A binder for this site on a bilaterian adenylate cyclase faces a mixed chemical problem: it must satisfy the backbone hydrogen bonds of strand edges, cover aliphatic and aromatic side chains, and accommodate the charges around them. All structures and outcomes here are computed rather than measured, so every effect on binding is a prediction.

Target sequence: MSFTSLLSSSPPQIISEDQFRQLEKIKTIGSTYMAASGLNDSTYDKEGRSHIRALADYAMRLMDQMKYINEHSFNNFKMKIGLNMGPVVAGVIGARKPQYDIWGNTVNVASRMDSTGVPERIQVTSDLYNVLNSYNYTLECRGLVKVKGKGEMQTYFLTGGPPSS

Starting minibinder, 90 residues: MSEKERRVREIAKELVEEYSEDLGEDADYEDYMDFRNNLIWELQKIDPMVVVAILNLTAGYLDGDDDDDDDLRLEELFASKDKDNAVLFI

The two are predicted to dock like this:
Amino acid sequence: MSFTSLLSSSPPQIISEDQFRQLEKIKTIGSTYMAASGLNDSTYDKEGRSHIRALADYAMRLMDQMKYINEHSFNNFKMKIGLNMGPVVAGVIGARKPQYDIWGNTVNVASRMDSTGVPERIQVTSDLYNVLNSYNYTLECRGLVKVKGKGEMQTYFLTGGPPSS
Amino acid sequence: MSEKERRVREIAKELVEEYSEDLGEDADYEDYMDFRNNLIWELQKIDPMVVVAILNLTAGYLDGDDDDDDDLRLEELFASKDKDNAVLFI
Repeated sequence: MSFTSLLSSSPPQIISEDQFRQLEKIKTIGSTYMAASGLNDSTYDKEGRSHIRALADYAMRLMDQMKYINEHSFNNFKMKIGLNMGPVVAGVIGARKPQYDIWGNTVNVASRMDSTGVPERIQVTSDLYNVLNSYNYTLECRGLVKVKGKGEMQTYFLTGGPPSS
Repeated sequence: MSEKERRVREIAKELVEEYSEDLGEDADYEDYMDFRNNLIWELQKIDPMVVVAILNLTAGYLDGDDDDDDDLRLEELFASKDKDNAVLFI
């Protein structure tokens, strides 16, 4: 059983919660799980950047859910999550049931944050770090990561939301 | 299929074949994903119908899906150089 199947079939689905209404599950190829935020004018918050924060909160909720699942099953999956932000081309595409899909280098880099990531960690790019840090999220510098075809990239780990105050 | 759709598919096929020559024999899933995503990013500016054509042409590279669905329909397309969408992979 893959992580993607487990996350997609687990009730309740976290992505359906109201706090994550700005997110869309992306049509995938293969066993990847992908989501994006702010794809519509009504879900894109240019000034408050709430759609960016919602995706970061979602990633942390997925990590908590995986820990819960492992504790209540005979599995020990260790999930890696990669996050990025930037411009995309997005479309609603499908034959029978249209779904969102996204394209562009922002998507490619997000995939690399996952594939070069560390189990049980959420790896983010420096642009995303700058936004999340400005909203008082807790992040840890990872350092330079070699990414095939893209050189070395400064990355960070997302470790928590803003402190309660 | 309209005459325009057929011509777009033919042009997309030629471009996919030409640019895929740079991928090499040891290209992996991420290389093909980069290829598809970058190609769509550049070519959708010319004609949004190219998106469906590229998706159908590259499906075999990414997961071996033989569902070459001529019924695929692009309902909406959004592109913004100035937007900051957030993207998550697992």

Each mutant is compared with the parent, the best design so far, and its substitutions are carried forward only where stated.

## Mutant 1: K81D

K81D, in the loop between the binder's strands, comes out ahead in the prediction and becomes the parent. Lysine and aspartate both merely graze target Pro87, while binder Ala79 gains contact with target Val89. The charge reversal may help the loop settle, but no new charge pair explains the gain.

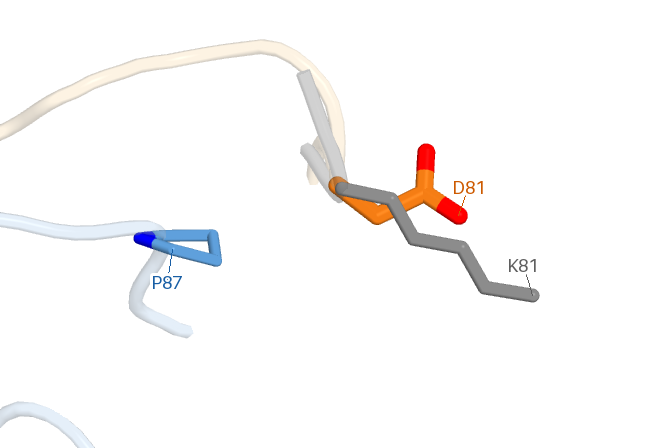
K81D beside target Pro87, with the old side chain gray, the new one orange and the target blue. Throughout, dashed lines are the polar contacts of just the one model drawn; the text counts only contacts that most of the models share.

## Mutant 2: E75F and N85P

With E75F in strand 1 and N85P in strand 2, predicted binding is essentially unchanged. Binder Phe75 adds contact with target Ile93. Proline, lacking asparagine's amide, gives up hydrogen bonds to the target backbone at Ser37 and Gly38 and leans on Leu39 instead of Val88. Binder Ser80 gains hydrogen bonds to target Val88, while binder Ala79 leaves target Val89.

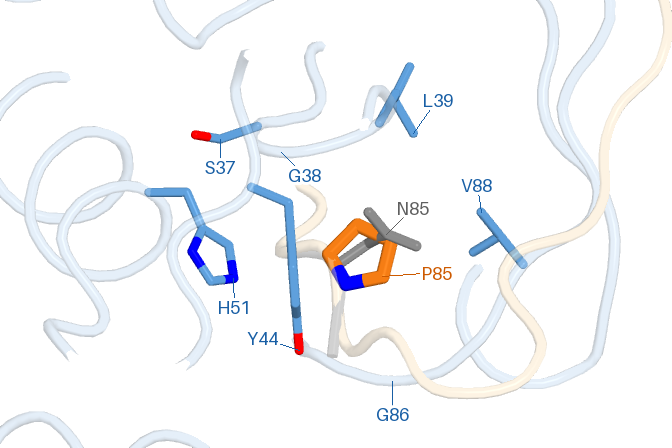
N85P with target Ser37, Gly38, Leu39, Gly86 and Val88.

## Mutant 3: D70E and R73E

The mutant combining D70E in a loop with R73E in strand 1 ranks level with the parent. Neither acid at position 70 engages the target steadily. Position 73 bonds to target Gly94 through its backbone, which probably explains why it tolerates charge reversal.

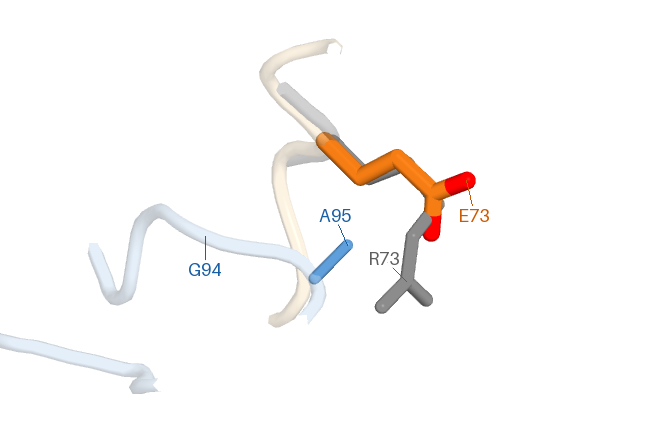
R73E beside target Gly94 and Ala95.

## Mutant 4: I40L

I40L, in helix 2, is predicted to destabilize the complex greatly. Both isomers touch target Trp103, but binder Asn37 loses its backbone hydrogen bond to target Gly104. Binder Arg36 gains a salt bridge to target Asp101 while nearing the like charge of target Lys27. Moving the side-chain branch may disturb how the helix sits.

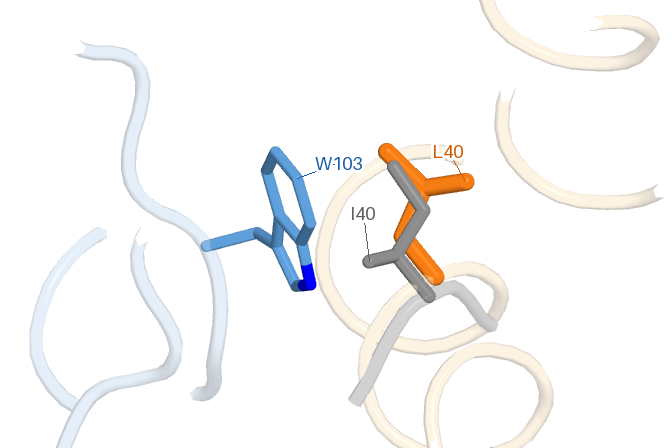
I40L against target Trp103.

## Mutant 5: L74E and I90L

L74E in strand 1, together with I90L at the end of strand 2, ranks far worse. In the parent, Leu74 covers target Ile93, and Ile90 nestles among target Phe3, Tyr33, Met79 and Ile81. The mutant cannot be placed reliably, so its contacts are unknown. Either a charge beside nonpolar surface or a reshaped terminal side chain could be responsible.

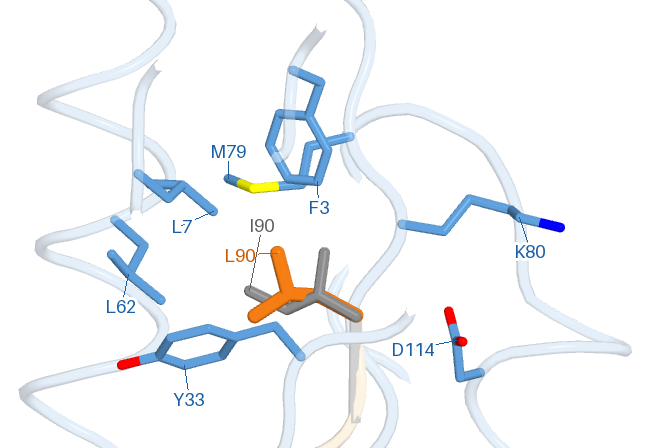
I90L with target Phe3, Leu7, Tyr33 and Met79.

## Mutant 6: E75F

E75F alone is predicted to be harmless, with no clear benefit. The strand 1 residue keeps its backbone pairing with target Val92 and its contact with target Pro98. The ring also reaches target Ile93, but that extra nonpolar contact seems insufficient to matter.

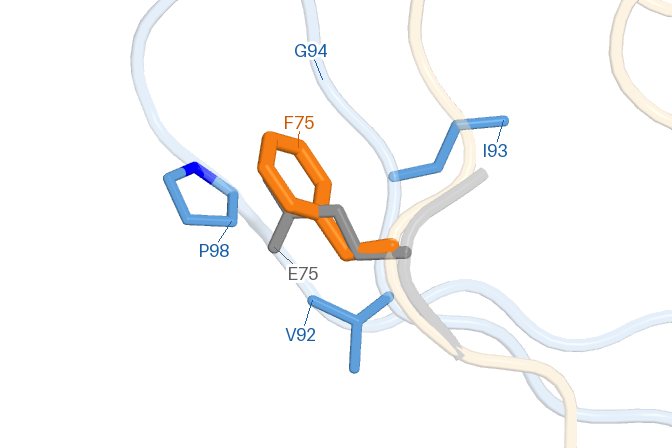
E75F with target Val92, Ile93 and Pro98.

## Mutant 7: D66E and E75A

D66E in a loop and E75A in strand 1 leave predicted binding about the same. Position 66 has no lasting target partner in either form. Binder Ala75 loses target Pro98, and binder Leu72 loses target Ile93. The backbone bond to target Val92 survives, suggesting that it matters more than the side chain at position 75.

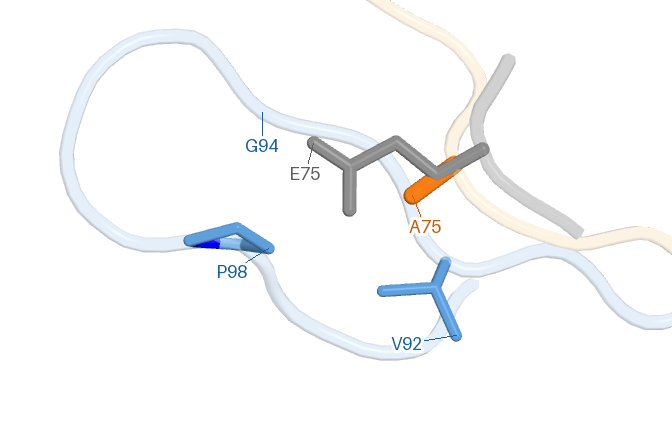
E75A with target Val92, Gly94 and Pro98.

## Mutant 8: L74H and A86G

L74H in strand 1 with A86G in strand 2 comes out far behind in the prediction. Histidine abandons leucine's contact with target Ile93. Glycine keeps the backbone pairing with target Ser37 but lacks the methyl that meets target Ile52 and Leu55. Helix 2 contacts also rearrange, with binder Asn37 losing its bond to target Gly104. Lost nonpolar packing is a plausible cause, though the substitutions are not separated.

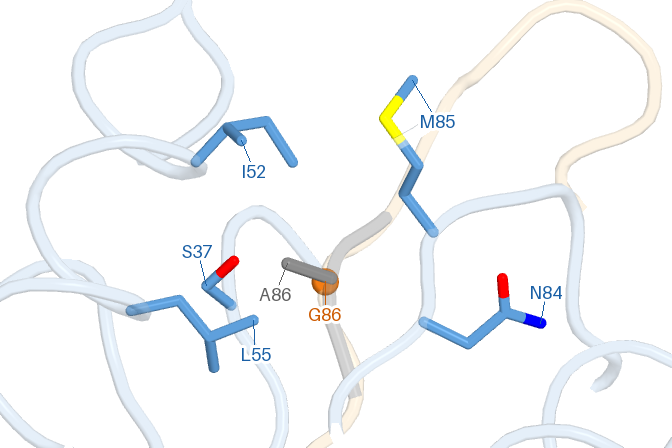
A86G with target Ser37, Ile52 and Leu55.

## Mutant 9: F35M and E75F

Predicted binding is improved by F35M in helix 2 combined with E75F, and both pass into the parent. Binder Phe75 again reaches target Ile93, while binder Ala79 releases target Val89. Since E75F alone is neutral, the gain appears to require Met35, by itself or with Phe75. Neither residue at position 35 touches the target steadily, so the contacts leave the benefit unexplained.

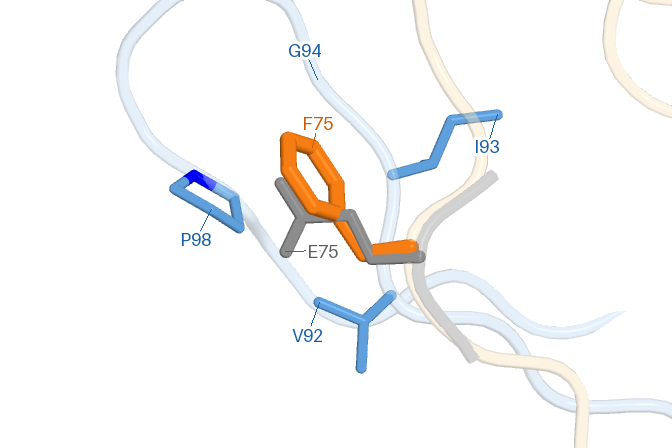
E75F among target Val92, Ile93, Gly94 and Pro98.

## Mutant 10: D66P and N85P

The loop substitution D66P, paired with N85P, ranks alongside the parent. Position 66 still makes no steady contact. Binder Pro85 trades side-chain hydrogen bonds for contact with target Leu39 and preserves the backbone bond to target Gly86.

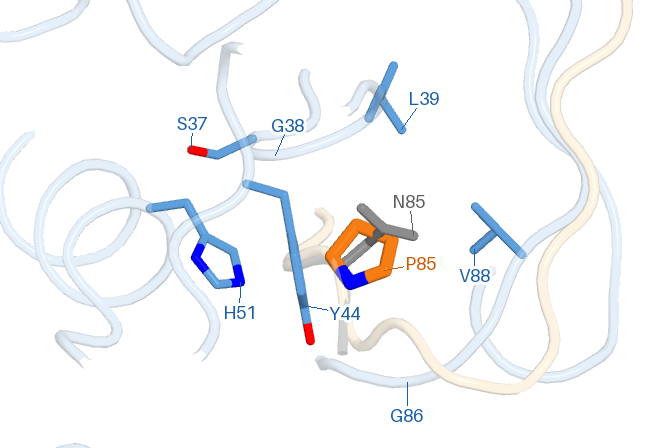
N85P near target Ser37, Gly38, Leu39 and Gly86.

## Mutant 11: R36N

R36N, in helix 2, is predicted to be very harmful. Arginine only brushes target Ile29 and Trp103, and the shorter asparagine has no steady partner. So small a contact change does not explain the loss. The missing positive charge or asparagine's poorer helix propensity may contribute.

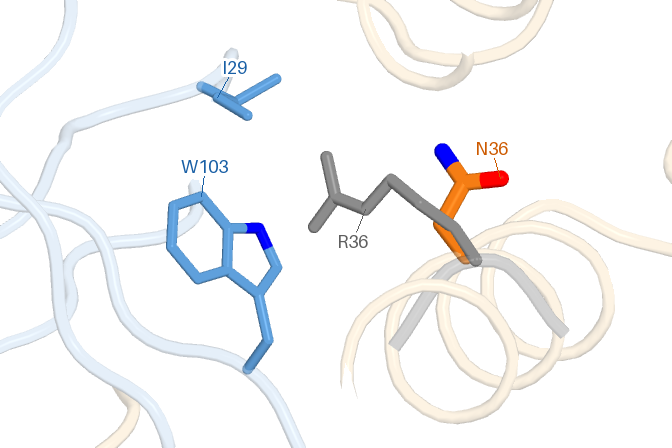
R36N with target Ile29 and Trp103.

## Mutant 12: E76D

Predicted binding is effectively unchanged by E76D in strand 1. The shorter acid retains both the packing and the backbone hydrogen bond with target Val92, so glutamate's extra reach appears unnecessary.

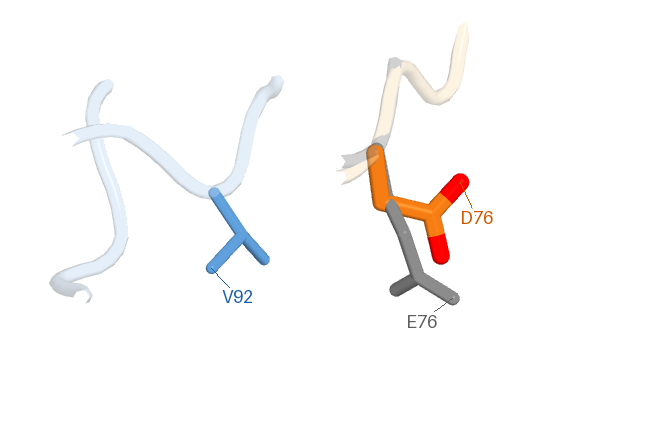
E76D beside target Val92.

## Mutant 13: N85P

On its own, N85P comes out even in the prediction. Hydrogen bonds to target Ser37 and Gly38 disappear, but the ring rests against target Leu39 and Val88. The backbone bond to target Gly86 persists, consistent with proline's carbonyl still serving as an acceptor.

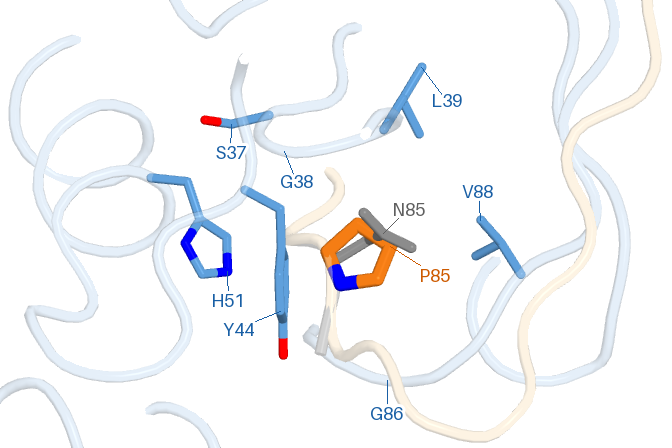
N85P among target Leu39, Gly86 and Val88.

## Mutant 14: D67Y

D67Y, in a loop, ranks about the same as the parent. Where aspartate has no steady partner, tyrosine lies against target Ile93 and hydrogen-bonds to target Asp101. The cost of ordering the loop may cancel these gains.

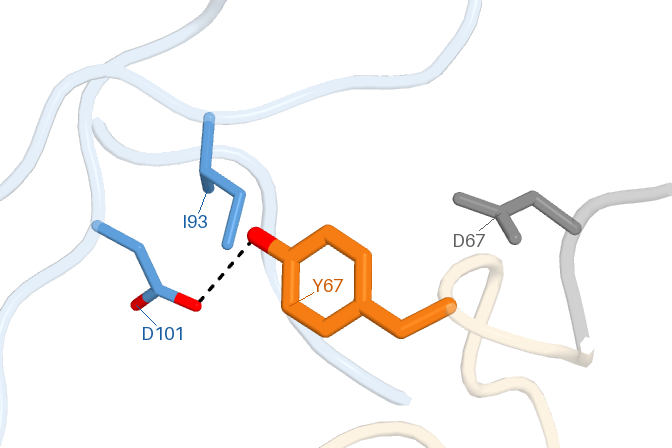
D67Y with target Ile93 and Asp101, the old binder overlaid on the new pose.

## Mutant 15: E30L

E30L, in helix 2, is predicted to be neutral. Leucine still touches target Arg112 but forfeits the salt bridge to it and the hydrogen bond to target Ser115. Binder Asp31 takes up a salt bridge with that arginine, which may compensate.

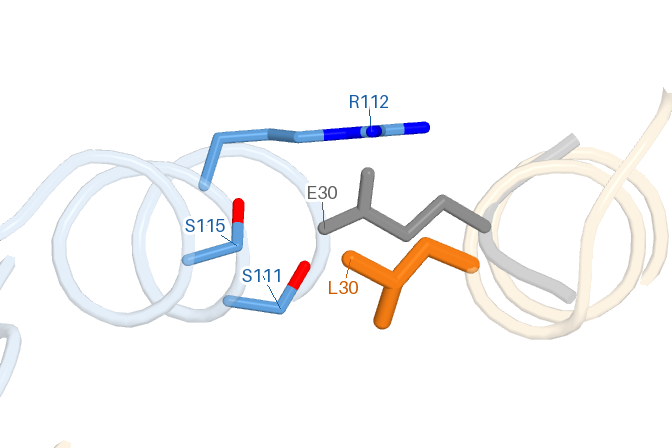
E30L with target Ser111, Arg112 and Ser115.

## Mutant 16: K83R

K83R, in the loop before strand 2, leaves predicted binding much as it is. Arginine preserves the salt bridge to target Asp41 and the contact with target Tyr44, so either long, positive side chain seems to serve.

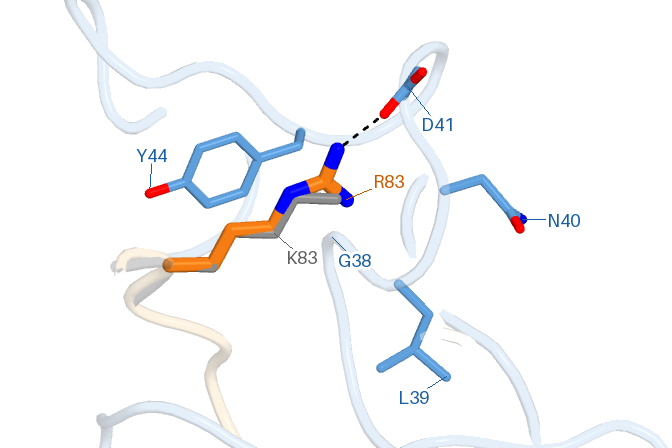
K83R beside target Asp41 and Tyr44.

## Mutant 17: G64Y

Predicted binding is reduced by the loop substitution G64Y. Glycine makes no lasting contact, whereas tyrosine reaches target Lys27. That addition does not account for the loss, and the loop may need backbone angles that glycine adopts more easily.

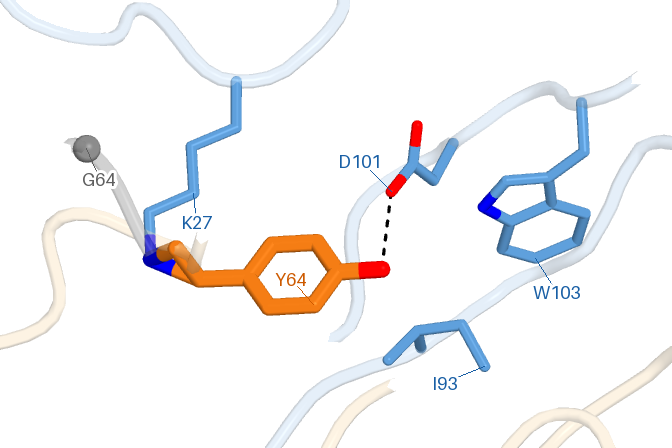
G64Y with target Lys27, Ile93, Asp101 and Trp103, the old binder overlaid on the new pose.

## Mutant 18: L72F and E76H

The mutant carrying L72F in a loop and E76H in strand 1 ranks worse. Phenylalanine keeps leucine's contacts with target Ile93 and Gly94 and adds Ala95, while histidine maintains the pairing with target Val92. Contacts grow elsewhere too, so they offer no clear explanation. Added bulk at position 72 or loss of the acid at 76 could be the cause.

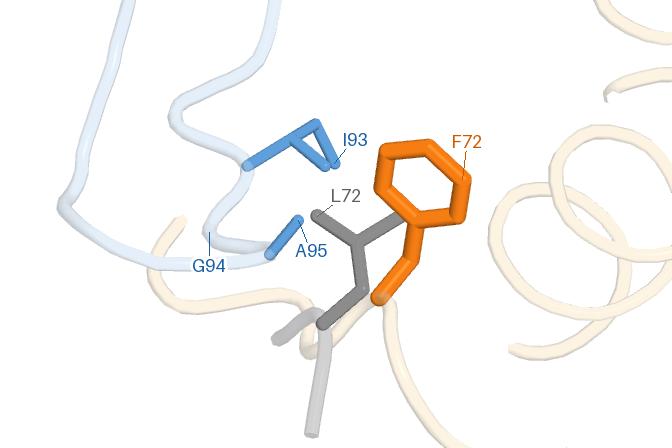
L72F with target Ile93, Gly94 and Ala95.

## The final design and the target's preferences

The best design is mutant 9, which carries F35M, E75F and K81D and ranks far better than the start.

Final sequence: MSEKERRVREIAKELVEEYSEDLGEDADYEDYMDMRNNLIWELQKIDPMVVVAILNLTAGYLDGDDDDDDDLRLFELFASDDKDNAVLFI

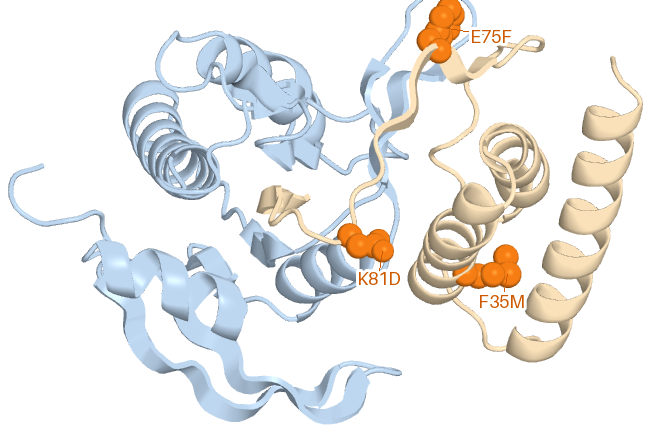
The final complex, with the target pale blue, the binder pale orange and the side chains that differ from the start as orange spheres.

The predictions favor a binder that pairs its backbone with the target's strands and supplies closely fitting nonpolar side chains. Strand 1 runs along target Ala90 to Gly94, and strand 2 sets binder Ala86, Val87, Leu88, Phe89 and Ile90 against a largely hydrophobic surface. On helix 2, Ile40 meets target Trp103, Trp41 covers target Pro87 to Val89, and Asn37 bonds to target Gly104. Acids on this helix face target Arg112 and Lys148, and a positive residue at binder position 83 faces target Asp41. Many of these roles rest on modelled contacts alone.

Within the binder, the predictions also favor Asp81, Met35 together with Phe75, and retention of Arg36, Ile40 and Gly64. Positions 30, 66, 67, 70, 73, 75 and 85 tolerate the substitutions tried. The changes to avoid are I40L, R36N and G64Y, along with the pairs L74E/I90L, L74H/A86G and L72F/E76H, whose members are not tested singly. Adding an aromatic contact does not by itself improve predicted binding in these mutants.